# Nanobody mutants against a MazG domain protein

The target was the NTP pyrophosphohydrolase MazG putative catalytic core domain-containing protein from a Gammaproteobacteria bacterium.

Target sequence: MTFAKEWKTVQAKIHKNAVDRGFWDNERNEGELIALIHSELSEGLEALRKDLDDDKVPEFKGIEAELADAVIRIMDYAEGYNYRVVEAIEAKMAMNKTRERMHGKKF

Starting nanobody, numbered sequentially along the chain: QVQLVESGGGLVQAGGSLRLSCAASRRTDDILRMAWFRQAPGKEREFVAKINIYTSHATYGDSVKGRFTISRDNAEYLVYLQMDSLKPEDTAVYYCAAEVFDENADNPYIEMYWGQGTQVTVSS

This is the structural model for those sequences.
């Protein structure tokens, strides 16, 4: 089982849940979707500043919960707009590894 | 096990239009996206268009943007590819594809199914 296959499976499940809850009943604004991802990260920053636990899942730090929420929003957004996020992640990882070798100028 | 049947292929003059159809045997719950790919003789299969079944959002390959439109029939699992301003370079076998995901299966992974293809020939 590949990372991309597992990621797409989770992404599909997240998106079907969002659809079932009505979040995709109307046309979406991509700027709004991006802003909502930013809002989760801002809530994570607030949790760090105040050293908060998550209200609903207290076994996790607030920052952990907000990072998870941001990832969930990214996956839902990507599925709804046919964006190839996991493929891009894998491509970026491969590029960064190659750049490190070439960037490390024999040191 | 989704079966896909393409139709609507044929011969058309450059500058003309053609509409392809794809019917899926499986209904609503399991299909995430439907797509069109094409393959010209001696070339690799090329992405043409895809549509998210839940949102109807469409994505196109660079070579067909602005000329082709993918759409779906809400009453049936039918997906259309409207091809306008056709060029000889569009000559290919066109394949319908479906991404299928059954979240209730014991092994719930995305599966890709392919139709048998329909020939489109664009003459000068």
């Amino acid at each position: 089982m590949t990372f991309a296959k597992e990621w797409k499976t989770v992404q599909a499940k997240i998106h079907k849940n969002a659809v079932d809850r009505g979040f995709w009943d109307n046309e979406r604004n991509e700027g709004e979707l991006i802003a909502l991802i930013h809002s989760e990260l801002s809530e994570g920053l607030e949790a760090l500043r105040k050293d908060l636990d998550d209200d609903k899942v207290p076994e996790f730090k607030g920052i952990e919960a907000e990072l998870a929420d941001a990832v969930i929003r990214i996956m839902d957004y990507a599925e709804g707009y046919n964006y190839r996020v996991v493929e891009a992640i894998e491509a970026k990882m491969a590029m960064n590894k190659t750049r490190e070798r070439m960037h490390g100028k024999k040191f | 096990q989704v079966q896909l049947v393409e139709s609507g292929g044929g011969l058309v003059q450059a500058g003309g239009s053609l509409r392809l159809s794809c019917a899926a045997s499986r209904r609503t719950d399991d299909i995430l996206r439907m797509a069109w790919f094409r393959q010209a003789p001696g070339k690799e299969r090329e992405f043409v268009a895809k549509i998210n079944i839940y949102t109807s959002h469409a994505t196109y390959g660079d070579s067909v943007k602005g000329r082709f439109t993918i759409s779906r029939d809400n009453a049936e699992y039918l997906v259309y590819l409207q091809m306008d301003s056709l060029k000889p370079e569009d000559t290919a076998v066109y394949y319908c594809a479906a991404e299928v995901f059954d979240e209730n299966a014991d092994n719930p992974y995305i599966e890709m199914y392919w139709g048998q293809g329909t020939q489109v020939t664009v003459s000068s």

All structures and binding effects here were computed, and none was measured.

## CDR contacts around target A12 and E79

The first mutant was R33Y+H57R. In the starting baseline, R33 of CDR1 formed a salt bridge with target E79, while H57 of CDR2 lay against target Y81 and hydrogen-bonded through its backbone to target N82. The predicted effect was a large impairment, and the mutant could not be placed reliably on the target. Removing the charge opposite E79 may have contributed, but the mutations were not separated.

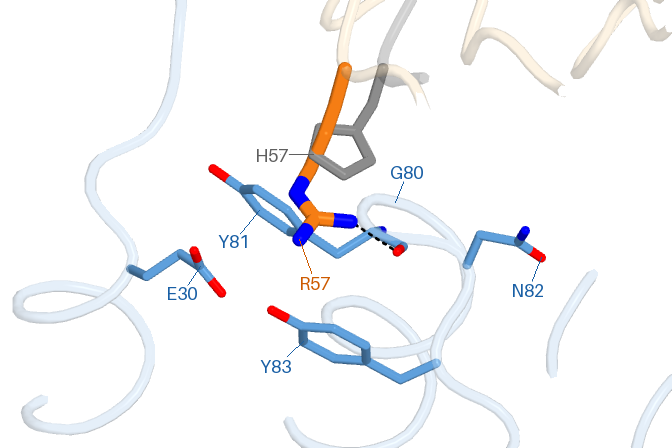
H57R is shown near target G80, Y81 and N82, with the old side chain gray, the new one orange and target residues blue. In every panel, a dashed line is a polar contact in that particular model; a bond that most other predictions lack is treated as absent in the text.

L32Y replaced a CDR1 leucine that rested on target A12 and K16. For this mutant, predicted affinity declined sharply. No dependable binding geometry emerged, so contacts could not explain the result. The larger ring may have been hard to accommodate among this baseline's neighboring side chains.

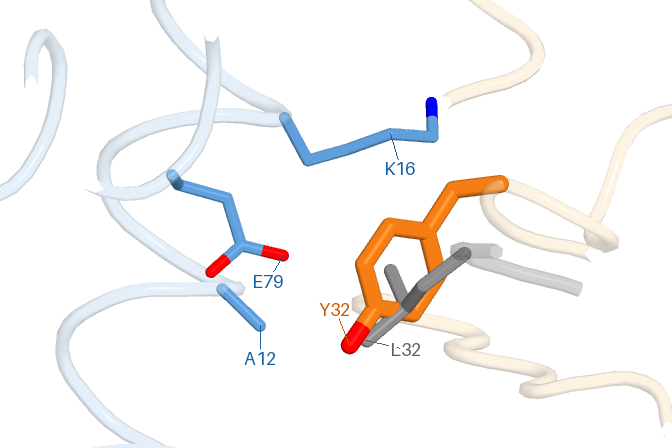
L32Y is shown with target A12, K16 and E79.

L32R+Y109T changed the same leucine along with CDR3 Y109, which touched target M1, K5 and E6 and hydrogen-bonded to E6. The modelled interaction benefited, and this mutant became the baseline. R32 kept the A12 contact and added a salt bridge to target E79. T109 still touched M1 and K5 but gave up E6, and nanobody F101 lost target K16. The new charge pair plausibly outweighed those losses, though neither mutation was tried alone.

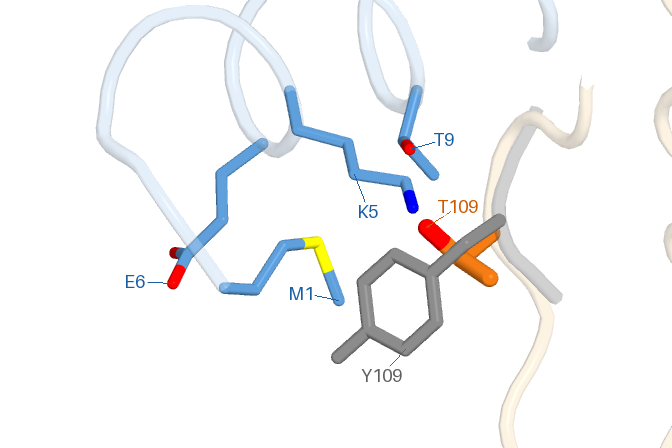
Y109T is shown with target M1, K5, E6 and T9.

## The CDR3 face on target K5 to K13, with CDR1 and CDR2 partners

E111R reversed the charge of a CDR3 residue that only grazed target K5. It was flagged for a predicted affinity loss and was not kept. R111 found no lasting partner and nanobody T109 lost K5, although R33 gained contact with target N82. A positive side chain probably suited the neighborhood of a lysine less well than glutamate had.

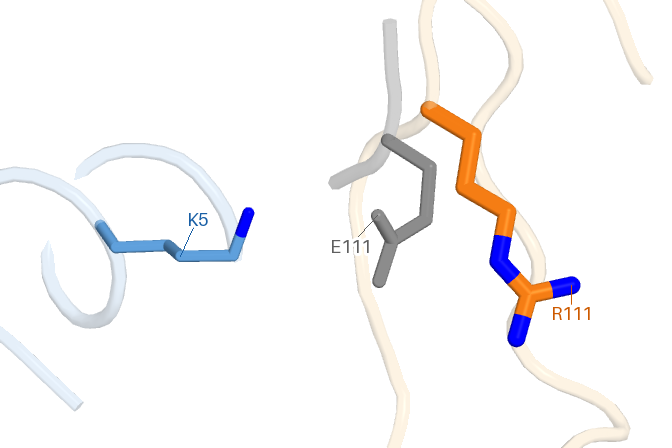
E111R is shown beside target K5.

H57F+I110E+E111Y altered H57, beside target Y81 and N82, and E111, at the edge of target K5. It also replaced CDR3 I110, which lay against target K8 and T9 and made a backbone hydrogen bond to K5. The mutant was expected to lose much of its affinity. It had no trustworthy pose, and the loss could not be divided among the mutations.

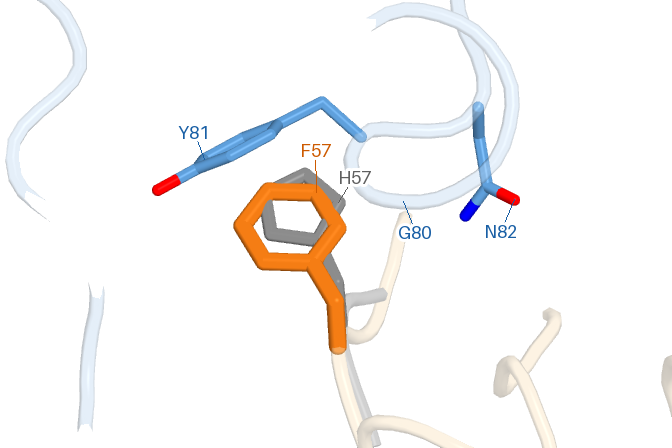
H57F is shown with target G80, Y81 and N82.

Y54E+H57G+I110L changed H57 and I110 again, together with CDR2 Y54, whose ring covered target H15, K16 and V19. In the prediction, this combination seemed to hurt binding badly, and the complex was left undefined. Stripping both CDR2 rings would remove considerable contact surface, although the differently branched leucine could also have mattered.

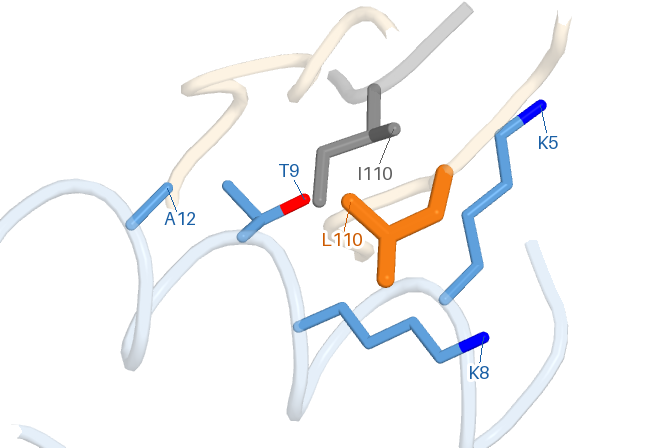
I110L is shown with target K5, K8, T9 and A12, with the mutant laid onto the baseline's pose.

F101Y+I110E added a hydroxyl to CDR3 F101, which touched target T9, A12 and K13, and put an acid in place of I110, next to target K8 and T9. A severe impairment was predicted, with no credible placement on the target. Both mutations added polarity to a largely nonpolar contact, a possible cause that did not single out either one.

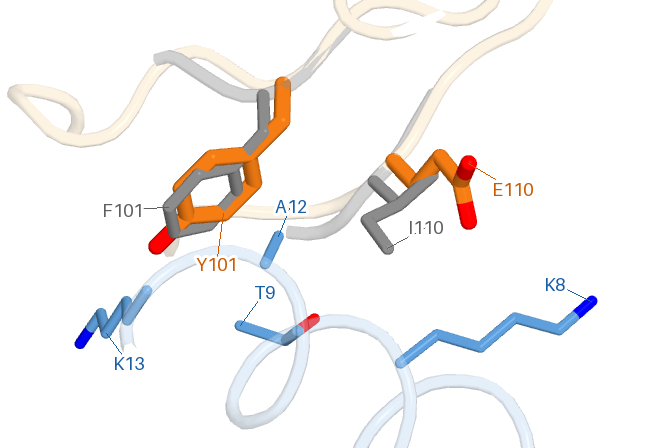
F101Y+I110E is shown with target K8, T9, A12 and K13.

P108L replaced a CDR3 proline that lightly brushed target T9. Computed affinity declined, and the proline stayed. L108 touched target T9 and K13 and made a backbone hydrogen bond to T9, but nanobody F101 lost T9 and T109 lost target K5. Proline restricts the backbone, so it may have held the loop in a shape that served its neighbors. More contact at the mutated position did not mean a better interface.

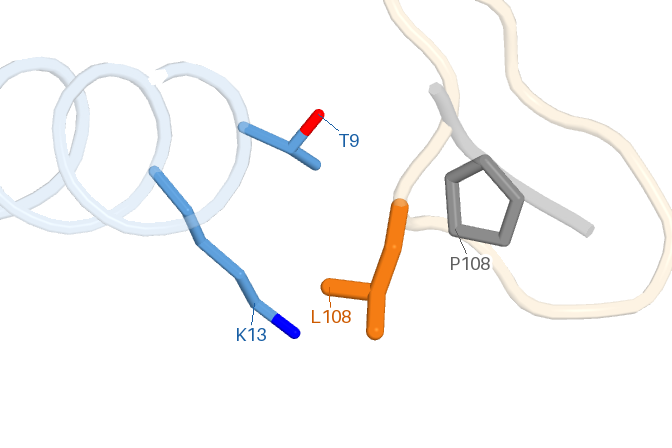
P108L is shown with target T9 and K13.

R32M+F101K+P108W changed that proline, F101 on target T9, A12 and K13, and R32, which touched target A12 and paired with E79. The predicted interaction suffered greatly, and no reliable complex formed in the model. The lost salt bridge, a lysine placed near target K13 and a bulky replacement for proline were all possible causes.

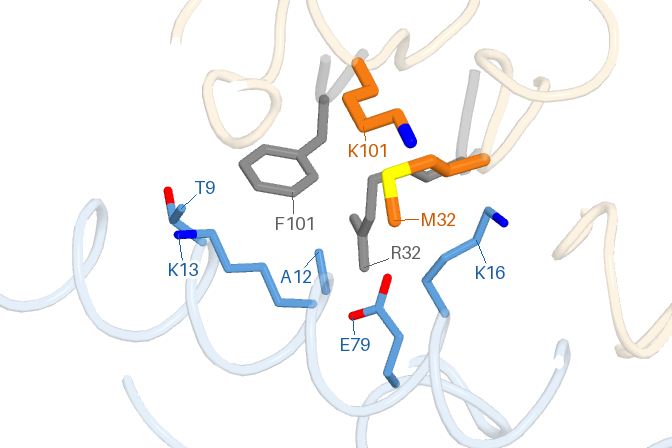
R32M and F101K are shown with target T9, A12, K13, K16 and E79.

H57L+I110W exchanged the histidine beside target Y81 and N82 for leucine, and the isoleucine on target K8 and T9 for tryptophan. The flag was a large predicted affinity loss, with the binding mode unresolved. Tryptophan may have been too large against the target helix, but losing the histidine could equally have been responsible.

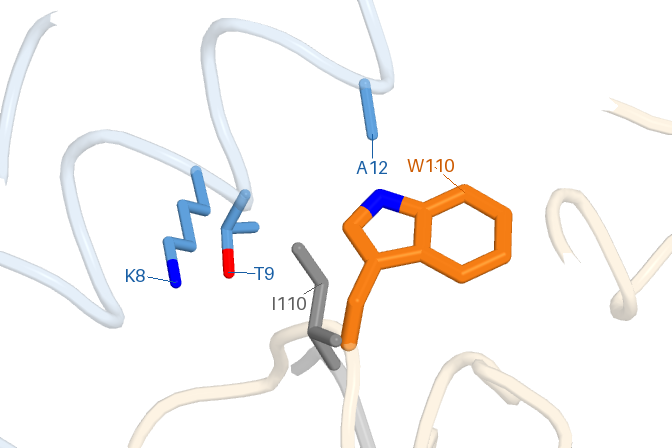
I110W is shown with target K8, T9 and A12, with the mutant superimposed on the baseline's pose.

## Positions 33 and 110 on the two contact patches

R33G removed a side chain that, in this baseline, made a salt bridge to target E79 and hydrogen bonds to the E79 backbone and target N82. The mutant was expected to lose affinity and was set aside. G33 made no persistent contact, while nanobody T59 gained contact with N82. This apparently did not make up for an arginine that had linked both target residues.

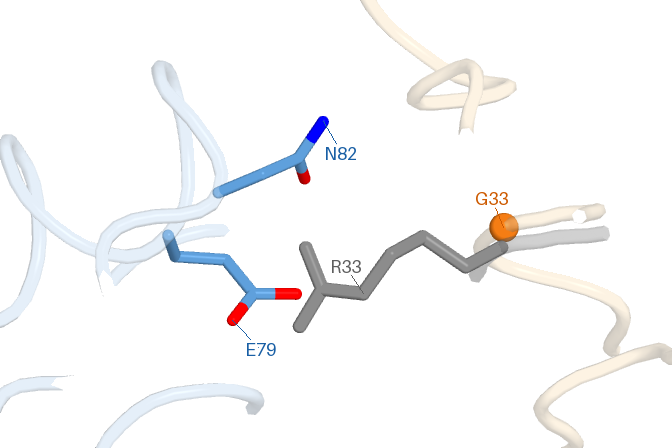
R33G is shown with target E79 and N82.

I110E alone replaced the isoleucine that lay on target K8 and T9 and bonded through its backbone to K5. It seemed to hurt modelled binding severely, leaving no convincing pose. Despite the nearby lysines, the position probably needed a nonpolar group against the hydrocarbon parts of K8 and T9, where a carboxylate would be costly to shield from water. This mutation could therefore have been enough to account for the losses in both earlier combinations containing it.

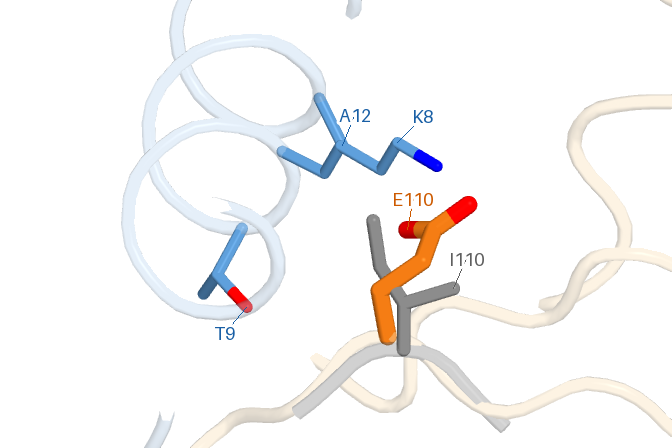
I110E is shown with target K8, T9 and A12.

## CDR2 along target E79 to N82

N52Q lengthened a CDR2 asparagine that hydrogen-bonded to the backbone of target E79. An improvement was predicted, and the mutant became the baseline. Q52 hydrogen-bonded to E79 and also nestled against target G80 and N82. Elsewhere, nanobody K50 gained a hydrogen bond to the N82 backbone, T55 gained packing against G80, and I110 gained a backbone hydrogen bond to target T9. The extra methylene probably let the amide fill this space better while keeping a polar partner.

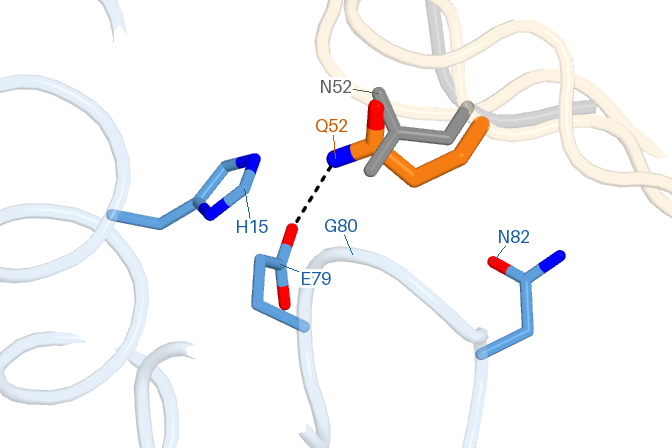
N52Q is shown with target H15, E79, G80 and N82.

T55S removed a methyl group from a CDR2 threonine that touched target W24 and G80 and hydrogen-bonded to the G80 backbone. Predicted affinity declined, so threonine was retained. S55 preserved those same interactions and nanobody I110 gained a backbone hydrogen bond to target K5, but H57 lost packing against target N82. The contacts explained little, though the methyl may have tightened the fit or steadied the loop.

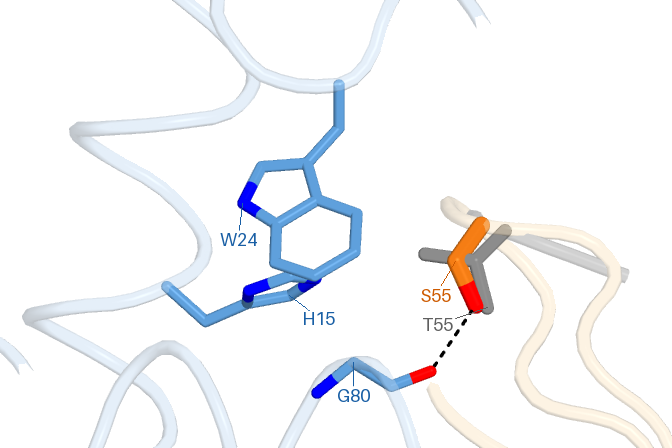
T55S is shown with target H15, W24 and G80.

Q52M+Y54G+A58S replaced Q52 at target E79, G80 and N82, Y54 on target H15, K16 and V19, and CDR2 A58, which was marginally in contact with N82. The computed interaction suffered heavily, and the nanobody's position became uncertain. Losing the amide's hydrogen bond and the entire tyrosine side chain offered a likely explanation, without isolating any mutation.

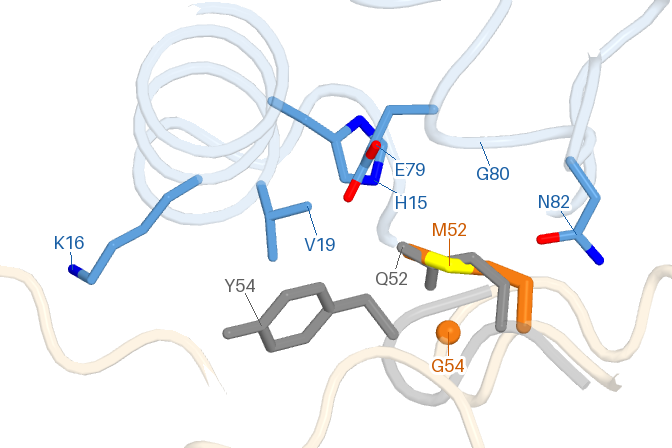
Q52M and Y54G are shown with target H15, K16, V19, E79, G80 and N82.

## CDR1 and CDR3 over target A12

R32Y+F101L+N107Q changed R32, which touched target A12 and formed a salt bridge with E79, and F101, which lay on target T9, A12 and K13. N107 in CDR3 had no stable target contact. The mutant was flagged for a predicted affinity gain and became the baseline.

Y32 rested against A12 and E79, L101 kept A12 and K13, and Q107 stayed clear of the target. Nanobody D30 gained a salt bridge to target K16 and I110 gained packing against target K5, while T109 lost target M1 and K5. Tyrosine at 32 had fared very poorly in the starting design, with F101 present. Since both positions bordered A12, the smaller leucine may have made room for the ring, but the backgrounds also differed at 52, 107 and 109, so this remained an inference.

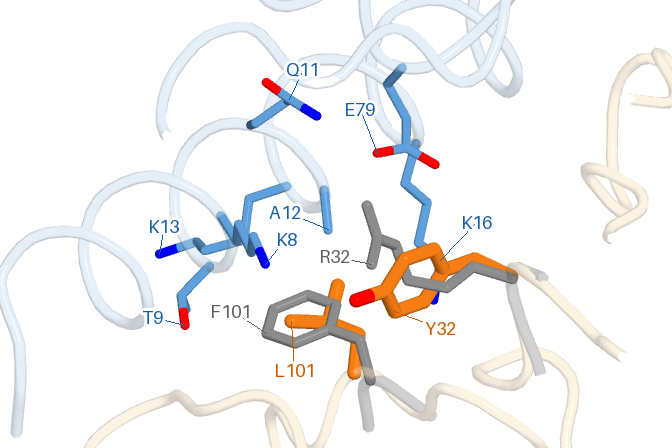
R32Y and F101L are shown with target K8, T9, A12, K13, K16 and E79.

## The resulting design

The best design overall carried L32Y+N52Q+F101L+N107Q+Y109T. It was predicted to bind far better than the start, with moderate confidence in its modelled interface.

Final sequence: QVQLVESGGGLVQAGGSLRLSCAASRRTDDIYRMAWFRQAPGKEREFVAKIQIYTSHATYGDSVKGRFTISRDNAEYLVYLQMDSLKPEDTAVYYCAAEVLDENADQPTIEMYWGQGTQVTVSS

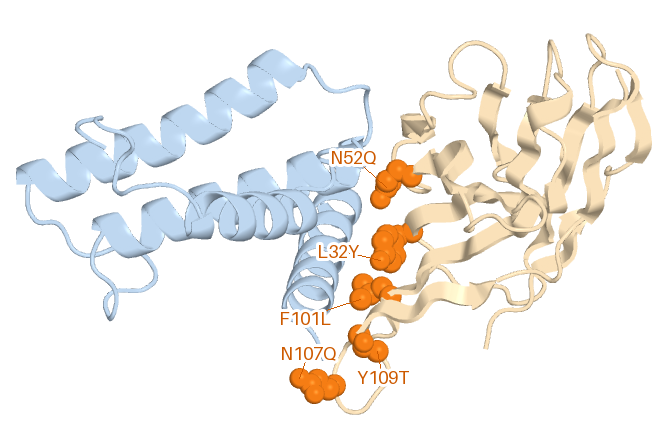
The whole final complex is shown with the target pale blue, the nanobody pale orange and the side chains that differ from the start as orange spheres.

## What the predictions favored

At target E79 to N82, the predictions favored polar side chains with enough reach: nanobody R33 for the E79 salt bridge and Q52 for hydrogen bonding and close packing. T55 was preferred to serine beside target W24 and G80. Nanobody K50, H57 and T59 also hydrogen-bonded to N82, and Y54 covered target K16 and V19. Replacements of H57 and Y54 always fared poorly, but were tried only in combinations.

Along the target helix from K5 to K16, the predictions favored nonpolar contact from nanobody I110, L101 and Y32, with proline at 108. Acidic groups belonged around that patch, where nanobody D30 and E103 paired with target K16, and E111 with target K5.

The predictions argued against an acid at 110, a positive charge at 111, leucine at 108 and shortening R33 or T55. They also cautioned against judging tyrosine at 32 apart from its neighbors, since it appeared in an improved design only with other changes, including the smaller side chain at 101.